Engineer: The target is a MaoC family dehydratase from Pseudomonadota: MAGLYFEDFEPGNVYRHEVTRTVTLADSIQFACLCMETEPTYIDEDWAKRNGRHGRIEVYPYYALAIVMAVQVTELTQGTTLGNLAMGGITFPHPVFPGDSLRGQTTILGKTVSKSKADRGVVEFFHEGFNQEGKLIASCMRKGMMLRRHPRV

The starting minibinder is: MEELFEELVSLQKQIAAIRQKGAEDGKMSKKDLKRFISLLKQEMRVIRKIVKLNPSKEIYEEKHDLLVLNISFSANGFDDDDDGFFSGFN

Modelled complex:
Amino acid sequence: MAGLYFEDFEPGNVYRHEVTRTVTLADSIQFACLCMETEPTYIDEDWAKRNGRHGRIEVYPYYALAIVMAVQVTELTQGTTLGNLAMGGITFPHPVFPGDSLRGQTTILGKTVSKSKADRGVVEFFHEGFNQEGKLIASCMRKGMMLRRHPRV
Amino acid sequence: MEELFEELVSLQKQIAAIRQKGAEDGKMSKKDLKRFISLLKQEMRVIRKIVKLNPSKEIYEEKHDLLVLNISFSANGFDDDDDGFFSGFN
């Protein structure tokens, strides 16, 4: 239930997250519309059938990324993060389709103590999402500010 | 262009191998982690080259089945004075 503290993260640790979920067409279209997305591949099933690269509507990639980022929260960061400093290196190697089930994994790339604040440090996360066939559907590097369990004196 | 996509696929295969071993073990060795980080950096450099050439979305999807979103990245990785604070999801 609670997240980990800065001291708990060791570079090289790999967390396979237990939370999974199916993504539905309705949720994906709703998310895309909230974002004012107009690319028909994500919002127009008839268009995607006739013109889409894969001949079917695709799940909005930012929605899939949001799921990948969210599934790690209860295991890693809930109640112990001070926020995101940066996100980068985002890729979408394999498309997501309605009905796919997504699972996440996080690798700890490194960490850096805060020189100016005794109660925190920066953890470098690499988040990866996979579909039910084990194909990588999203990846993201993220720098998160994490509370220390024991502030420096 | 074609050479860049082939390089990208090769990097991704090497990354996947280390990822799977790390997932099975619950941890990457120091050697594997160092190589993993190096490969991730090389992958991003290749992706940036591909994006700079500005290929169409169809070319990306056909050649590599990849939609690339390149958000601002630090050239030195996540090197930050840690005086900054972002408020965001997570």

Analyst: All structures and binding effects here come from computation rather than measurement.

Engineer: Should Ala16Leu, in the binder's first helix, go into the affinity-maturation round?

Analyst: No; it is predicted to undermine binding. Neither alanine nor leucine holds a steady target contact. Binder Lys27 gains a hydrogen bond to the backbone of target Pro11, so the contacts don't explain the loss.

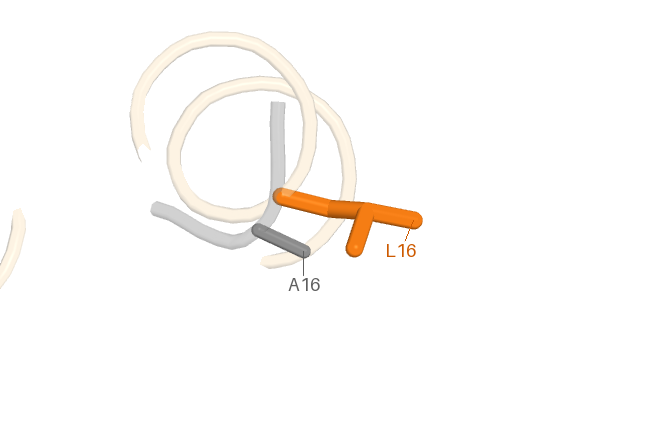
Ala16Leu, with the old side chain gray and the new one orange; target residues would be blue, but none is near enough to draw. Dashes in these pictures mark polar contacts in a single prediction; some don't hold up in repeat predictions, and the text doesn't count them.

Engineer: Does binding rise after Ala23Trp, in the same helix?

Analyst: No, it is predicted to fall. Alanine rests against target Arg16. Tryptophan keeps that contact and reaches target Gln105, but the pose shifts, suggesting the bulky ring is hard to accommodate.

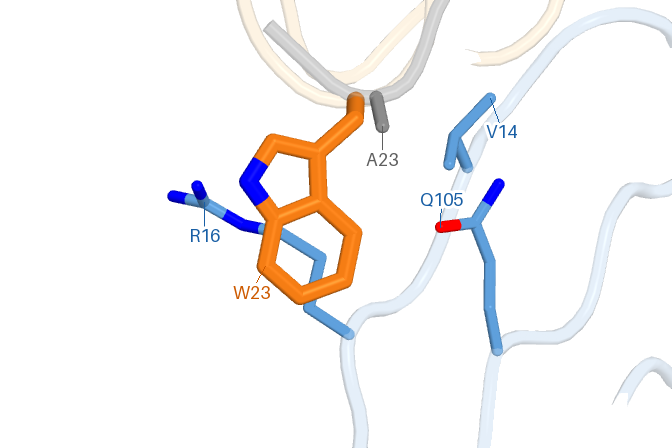
Ala23Trp beside target Val14, Arg16 and Gln105.

Engineer: Would Glu61Ser+Leu67Met, in the binder's strands, bind more weakly or more strongly than the current lead?

Analyst: More strongly, by prediction, so this variant becomes the current lead. Serine gives up glutamate's contact with target Arg53, which binder Tyr60 picks up as the pose shifts. Leucine only grazed target Phe92; methionine packs against it and Pro61, and forms a backbone hydrogen bond with Phe92. Better strand pairing may help, but neither change can be credited alone.

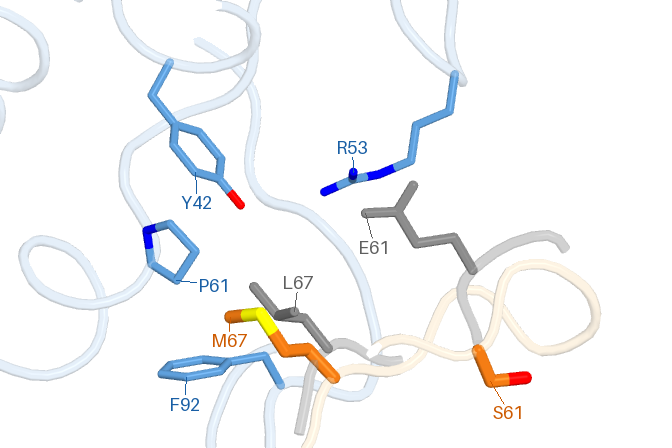
Glu61Ser+Leu67Met with target Tyr42, Arg53, Pro61 and Phe92.

Engineer: Is the loop change Ala75Glu worth including in affinity maturation?

Analyst: It's optional; predicted binding is about the same, and the current lead stays. Alanine's backbone hydrogen bond to target Leu85 disappears, glutamate finds no steady partner, and the pose shifts. That bond appears dispensable.

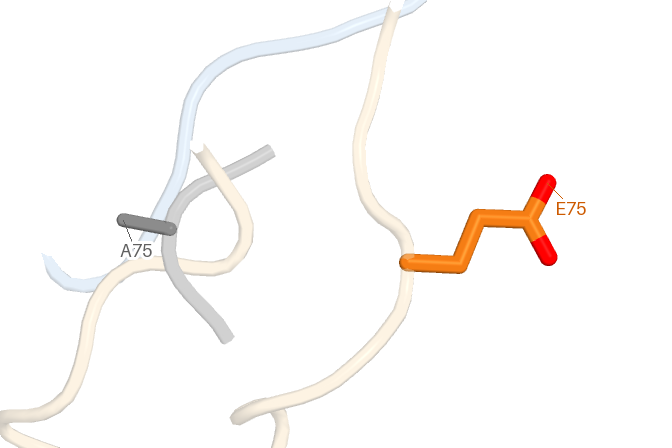
Ala75Glu, with the old binder overlaid on the new pose and no target residue near enough to draw.

Engineer: Does binding rise with Ala16Leu on the current lead?

Analyst: Yes, the prediction rises, and the change is carried forward. Alanine had no steady contact, but leucine now nestles against target Phe130 and Leu136, while binder Arg19 stops packing against Glu128 and Phe130. The earlier strand changes may have placed the helix where leucine can reach this hydrophobic patch. The same change can fare differently in a different background.

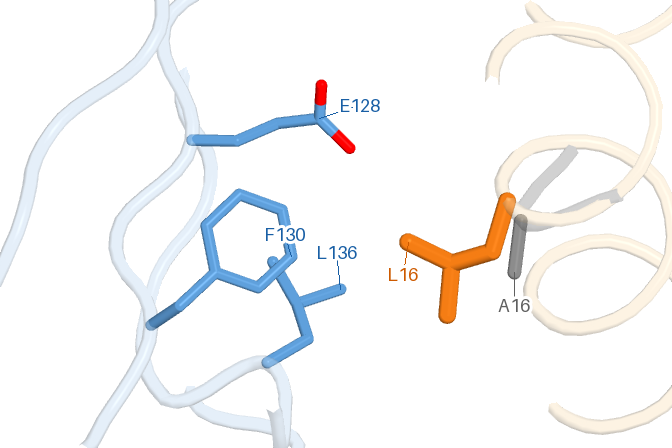
Ala16Leu near target Glu128, Phe130 and Leu136.

Engineer: Would Leu16Arg+Phe36Tyr, one change in each helix, bind more weakly or more strongly?

Analyst: More weakly, the prediction says. Arginine loses leucine's hold on target Phe130 and Leu136. Tyrosine keeps target Phe126 and hydrogen-bonds to Glu128, but gives up phenylalanine's packing against Thr107 and Leu109, and the pose shifts. Both changes add polarity at hydrophobic contacts, so either could be responsible.

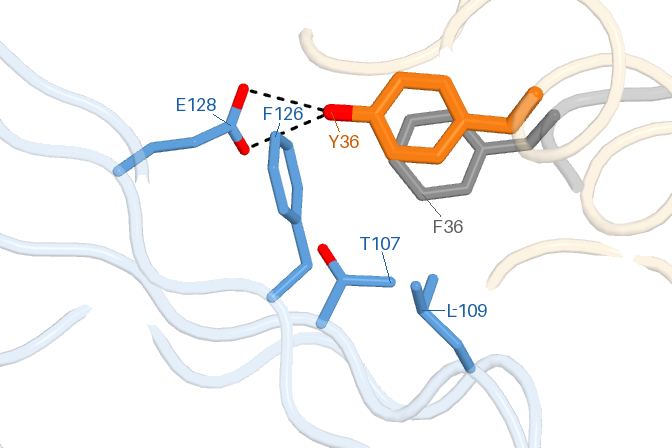
Phe36Tyr with target Thr107, Leu109, Phe126 and Glu128.

Engineer: Should Gly26Phe, in the loop between the helices, go forward?

Analyst: No; it is expected to weaken binding. The backbone hydrogen bond to target Val14 survives and the ring meets target Arg16, but the pose shifts and binder Leu16 leaves target Phe130. The loop may need glycine's flexibility or small size.

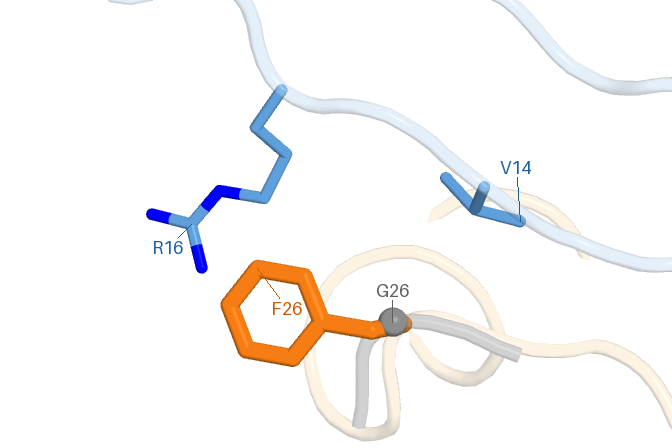
Gly26Phe beside target Val14 and Arg16.

Engineer: Does Leu40Gln, in the second helix, raise binding?

Analyst: No, computed binding falls. Leucine sits against target Leu109, Phe126 and Met141. Glutamine loses Met141, as does binder Met44. A polar amide probably suits this greasy surface poorly.

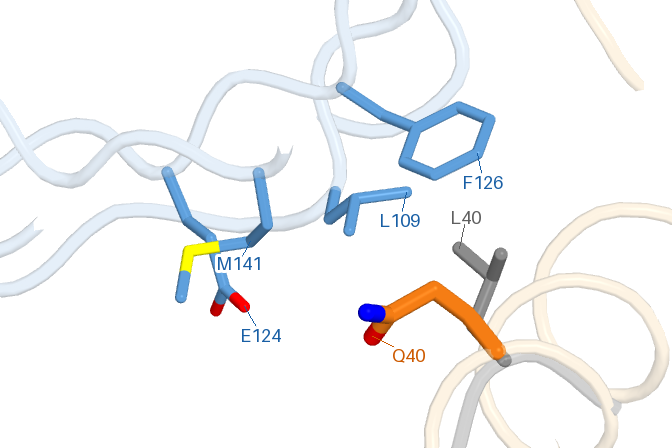
Leu40Gln with target Leu109, Glu124, Phe126 and Met141.

Engineer: Would Arg19Ser, in the first helix, be weaker or stronger than the current lead?

Analyst: Stronger, as modelled, and it becomes the current lead. Arginine lay against target Gln105 and formed a salt bridge with Glu128. Serine hydrogen-bonds to Glu128 and, through its backbone, to Gln105. Binder Gln20 also gains contact with target Phe130, and binder Met28 with Val14. The smaller side chain may let its neighbours settle more snugly.

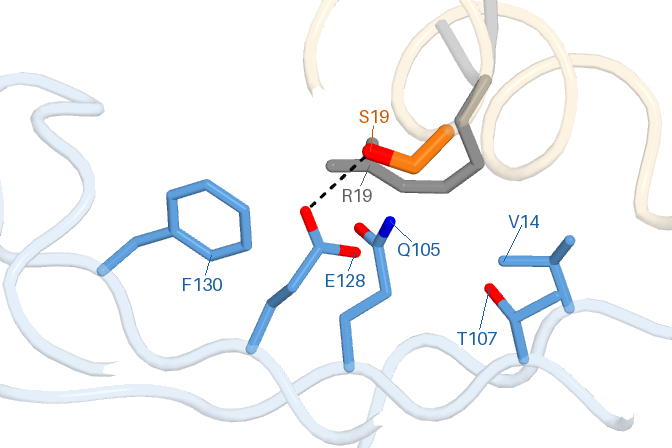
Arg19Ser among target Val14, Gln105, Thr107, Glu128 and Phe130.

Engineer: Does Asp81Tyr, in the binder's tail loop, belong in the maturation round?

Analyst: It's optional; predicted binding hardly moves, so we keep aspartate. Its salt bridge with target Lys115 gives way to tyrosine packing against Thr112, Val122 and Lys143, apparently an even trade.

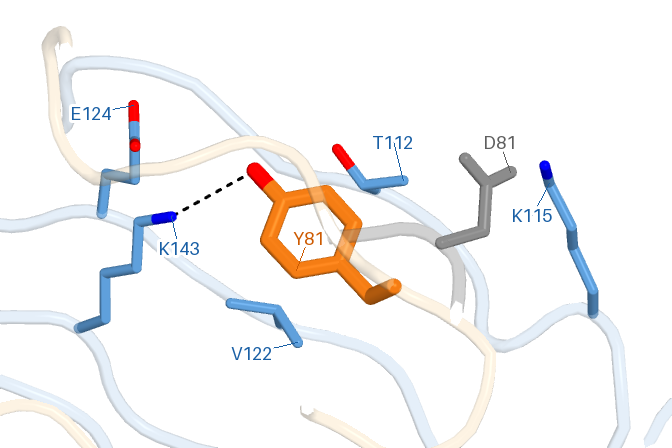
Asp81Tyr with target Thr112, Lys115, Val122, Glu124 and Lys143.

Engineer: Does binding rise after Ile15Thr+Leu69Glu, in the first helix and second strand?

Analyst: No, it drops in the prediction. Threonine loses isoleucine's contact with target Phe126. Glutamate retains leucine's packing against target Tyr62, Ile90 and Phe92 and the backbone bond to Ile90, adding a hydrogen bond to Tyr62. Burying its charge could be costly, but so could losing the Phe126 contact; this variant can't separate them.

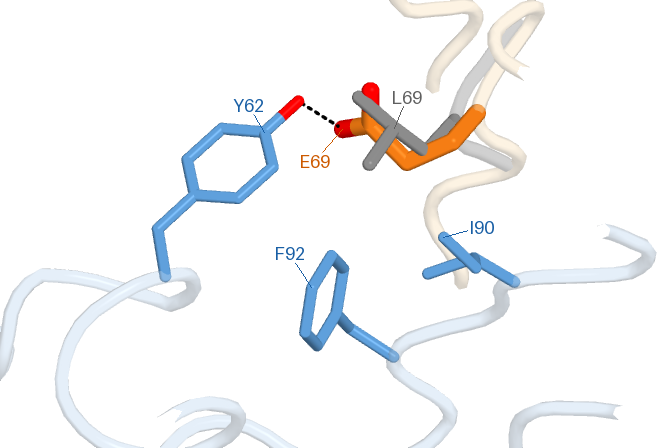
Leu69Glu against target Tyr62, Ile90 and Phe92.

Engineer: Would Phe36Arg, in the second helix, bind more weakly or more strongly?

Analyst: Far more weakly, by prediction. Arginine still touches target Phe126 and hydrogen-bonds to Thr107, but phenylalanine's packing against Thr107 and Leu109 is gone. Tyrosine lost the same packing, which suggests a hydrogen bond is a poor substitute for nonpolar contact here.

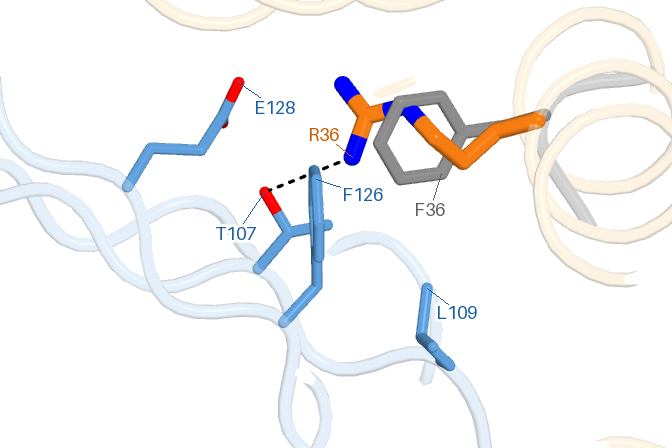
Phe36Arg with target Thr107, Leu109, Phe126 and Glu128.

Engineer: Should Lys27Glu+Val68Thr, in the loop between the helices and the second strand, go into affinity maturation?

Analyst: No; it is predicted to undermine binding severely. Lysine lay along target Gly12 and Asn13, which glutamate only brushes. Valine had little contact with target Ile90 and Thr91, and threonine merely grazes Ile90. Repulsion from nearby target Glu10 is conceivable, as is a less stable binder strand, but neither change is isolated.

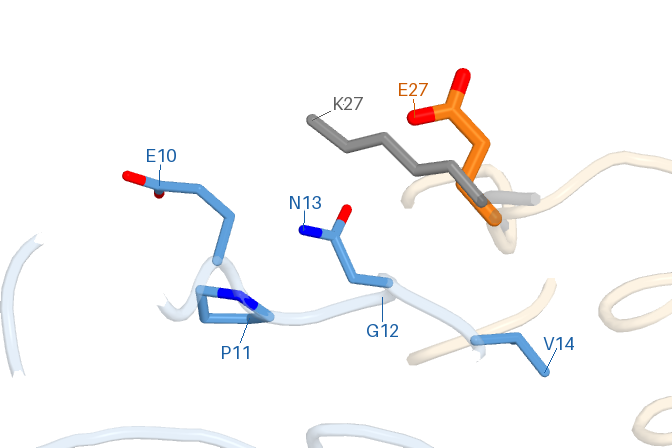
Lys27Glu beside target Glu10, Pro11, Gly12, Asn13 and Val14.

Engineer: Does Phe86Arg, in the tail loop, raise binding?

Analyst: No, the prediction stays about flat, and the current lead stands. Phenylalanine covered target Ala86 through Gly88 and Met141 through Lys143, whereas arginine has no steady contact. The contacts don't explain why that costs so little.

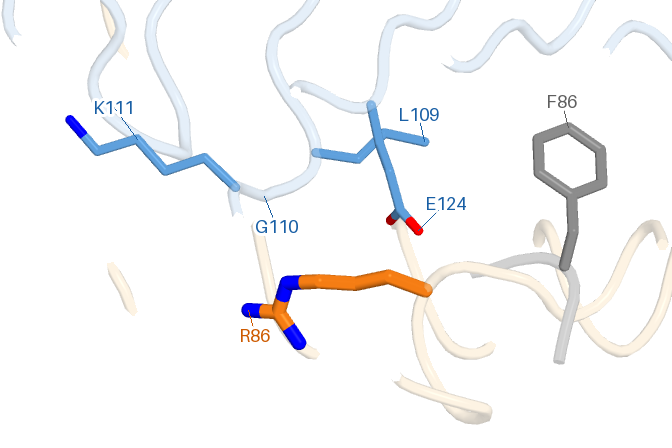
Phe86Arg, with the old binder overlaid on the new pose, near target Leu109, Gly110, Lys111 and Glu124.

Engineer: Would Asp65Ser, in the second strand, be weaker or stronger?

Analyst: Probably neither; the predictions are roughly equal, so aspartate stays. It forms a salt bridge with target Arg53, hydrogen-bonds to His54 and rests against Pro95. Serine only skims this region, suggesting those interactions add little overall.

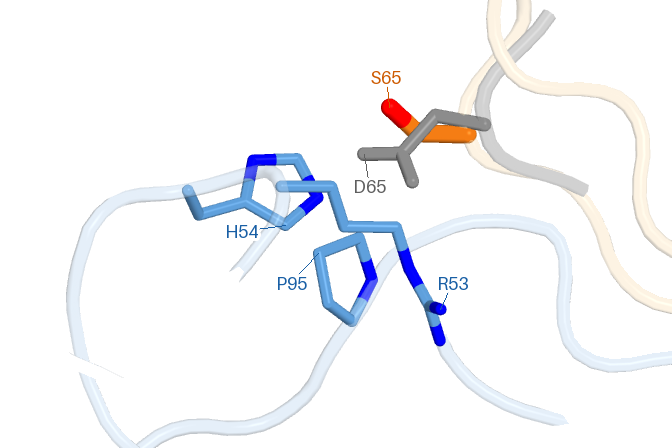
Asp65Ser near target Arg53, His54 and Pro95.

Engineer: Which design comes out best overall?

Analyst: The one carrying Ala16Leu+Arg19Ser+Glu61Ser+Leu67Met. It is predicted to bind far better than the start, with a confidently modelled interface. Its sequence is: MEELFEELVSLQKQILAISQKGAEDGKMSKKDLKRFISLLKQEMRVIRKIVKLNPSKEIYSEKHDLMVLNISFSANGFDDDDDGFFSGFN

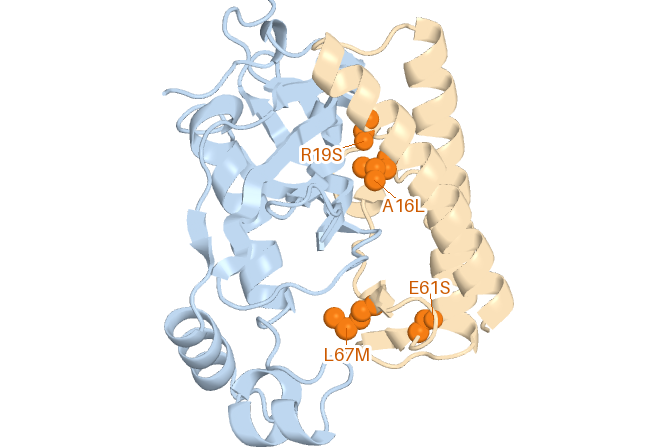
The whole final complex, with the target pale blue, the binder pale orange and side chains that differ from the start as orange spheres.

Engineer: What does this target want from a binder?

Analyst: The predictions favor nonpolar side chains at binder Phe36 and Leu40, covering target Leu109, Phe126 and Met141, and leucine at binder position 16 when it can reach target Phe130. They favor a small polar residue at binder position 19, facing target Gln105 and Glu128.

Backbone pairing also runs through the modelled interface: binder Gly26 and Met28 with target Val14 and Gly12, and binder Met67 and Leu69 with target Phe92 and Ile90. Binder Ile15, Lys27, Ser61, Met67, Val68 and Leu69 look worth keeping, though the evidence comes from paired changes.

The predictions argue against large rings at binder positions 23 and 26, and against polar or charged replacements at 36 and 40. Binder positions 65, 75, 81 and 86 tolerate the changes tried, so a contact in the model isn't necessarily one the design depends on.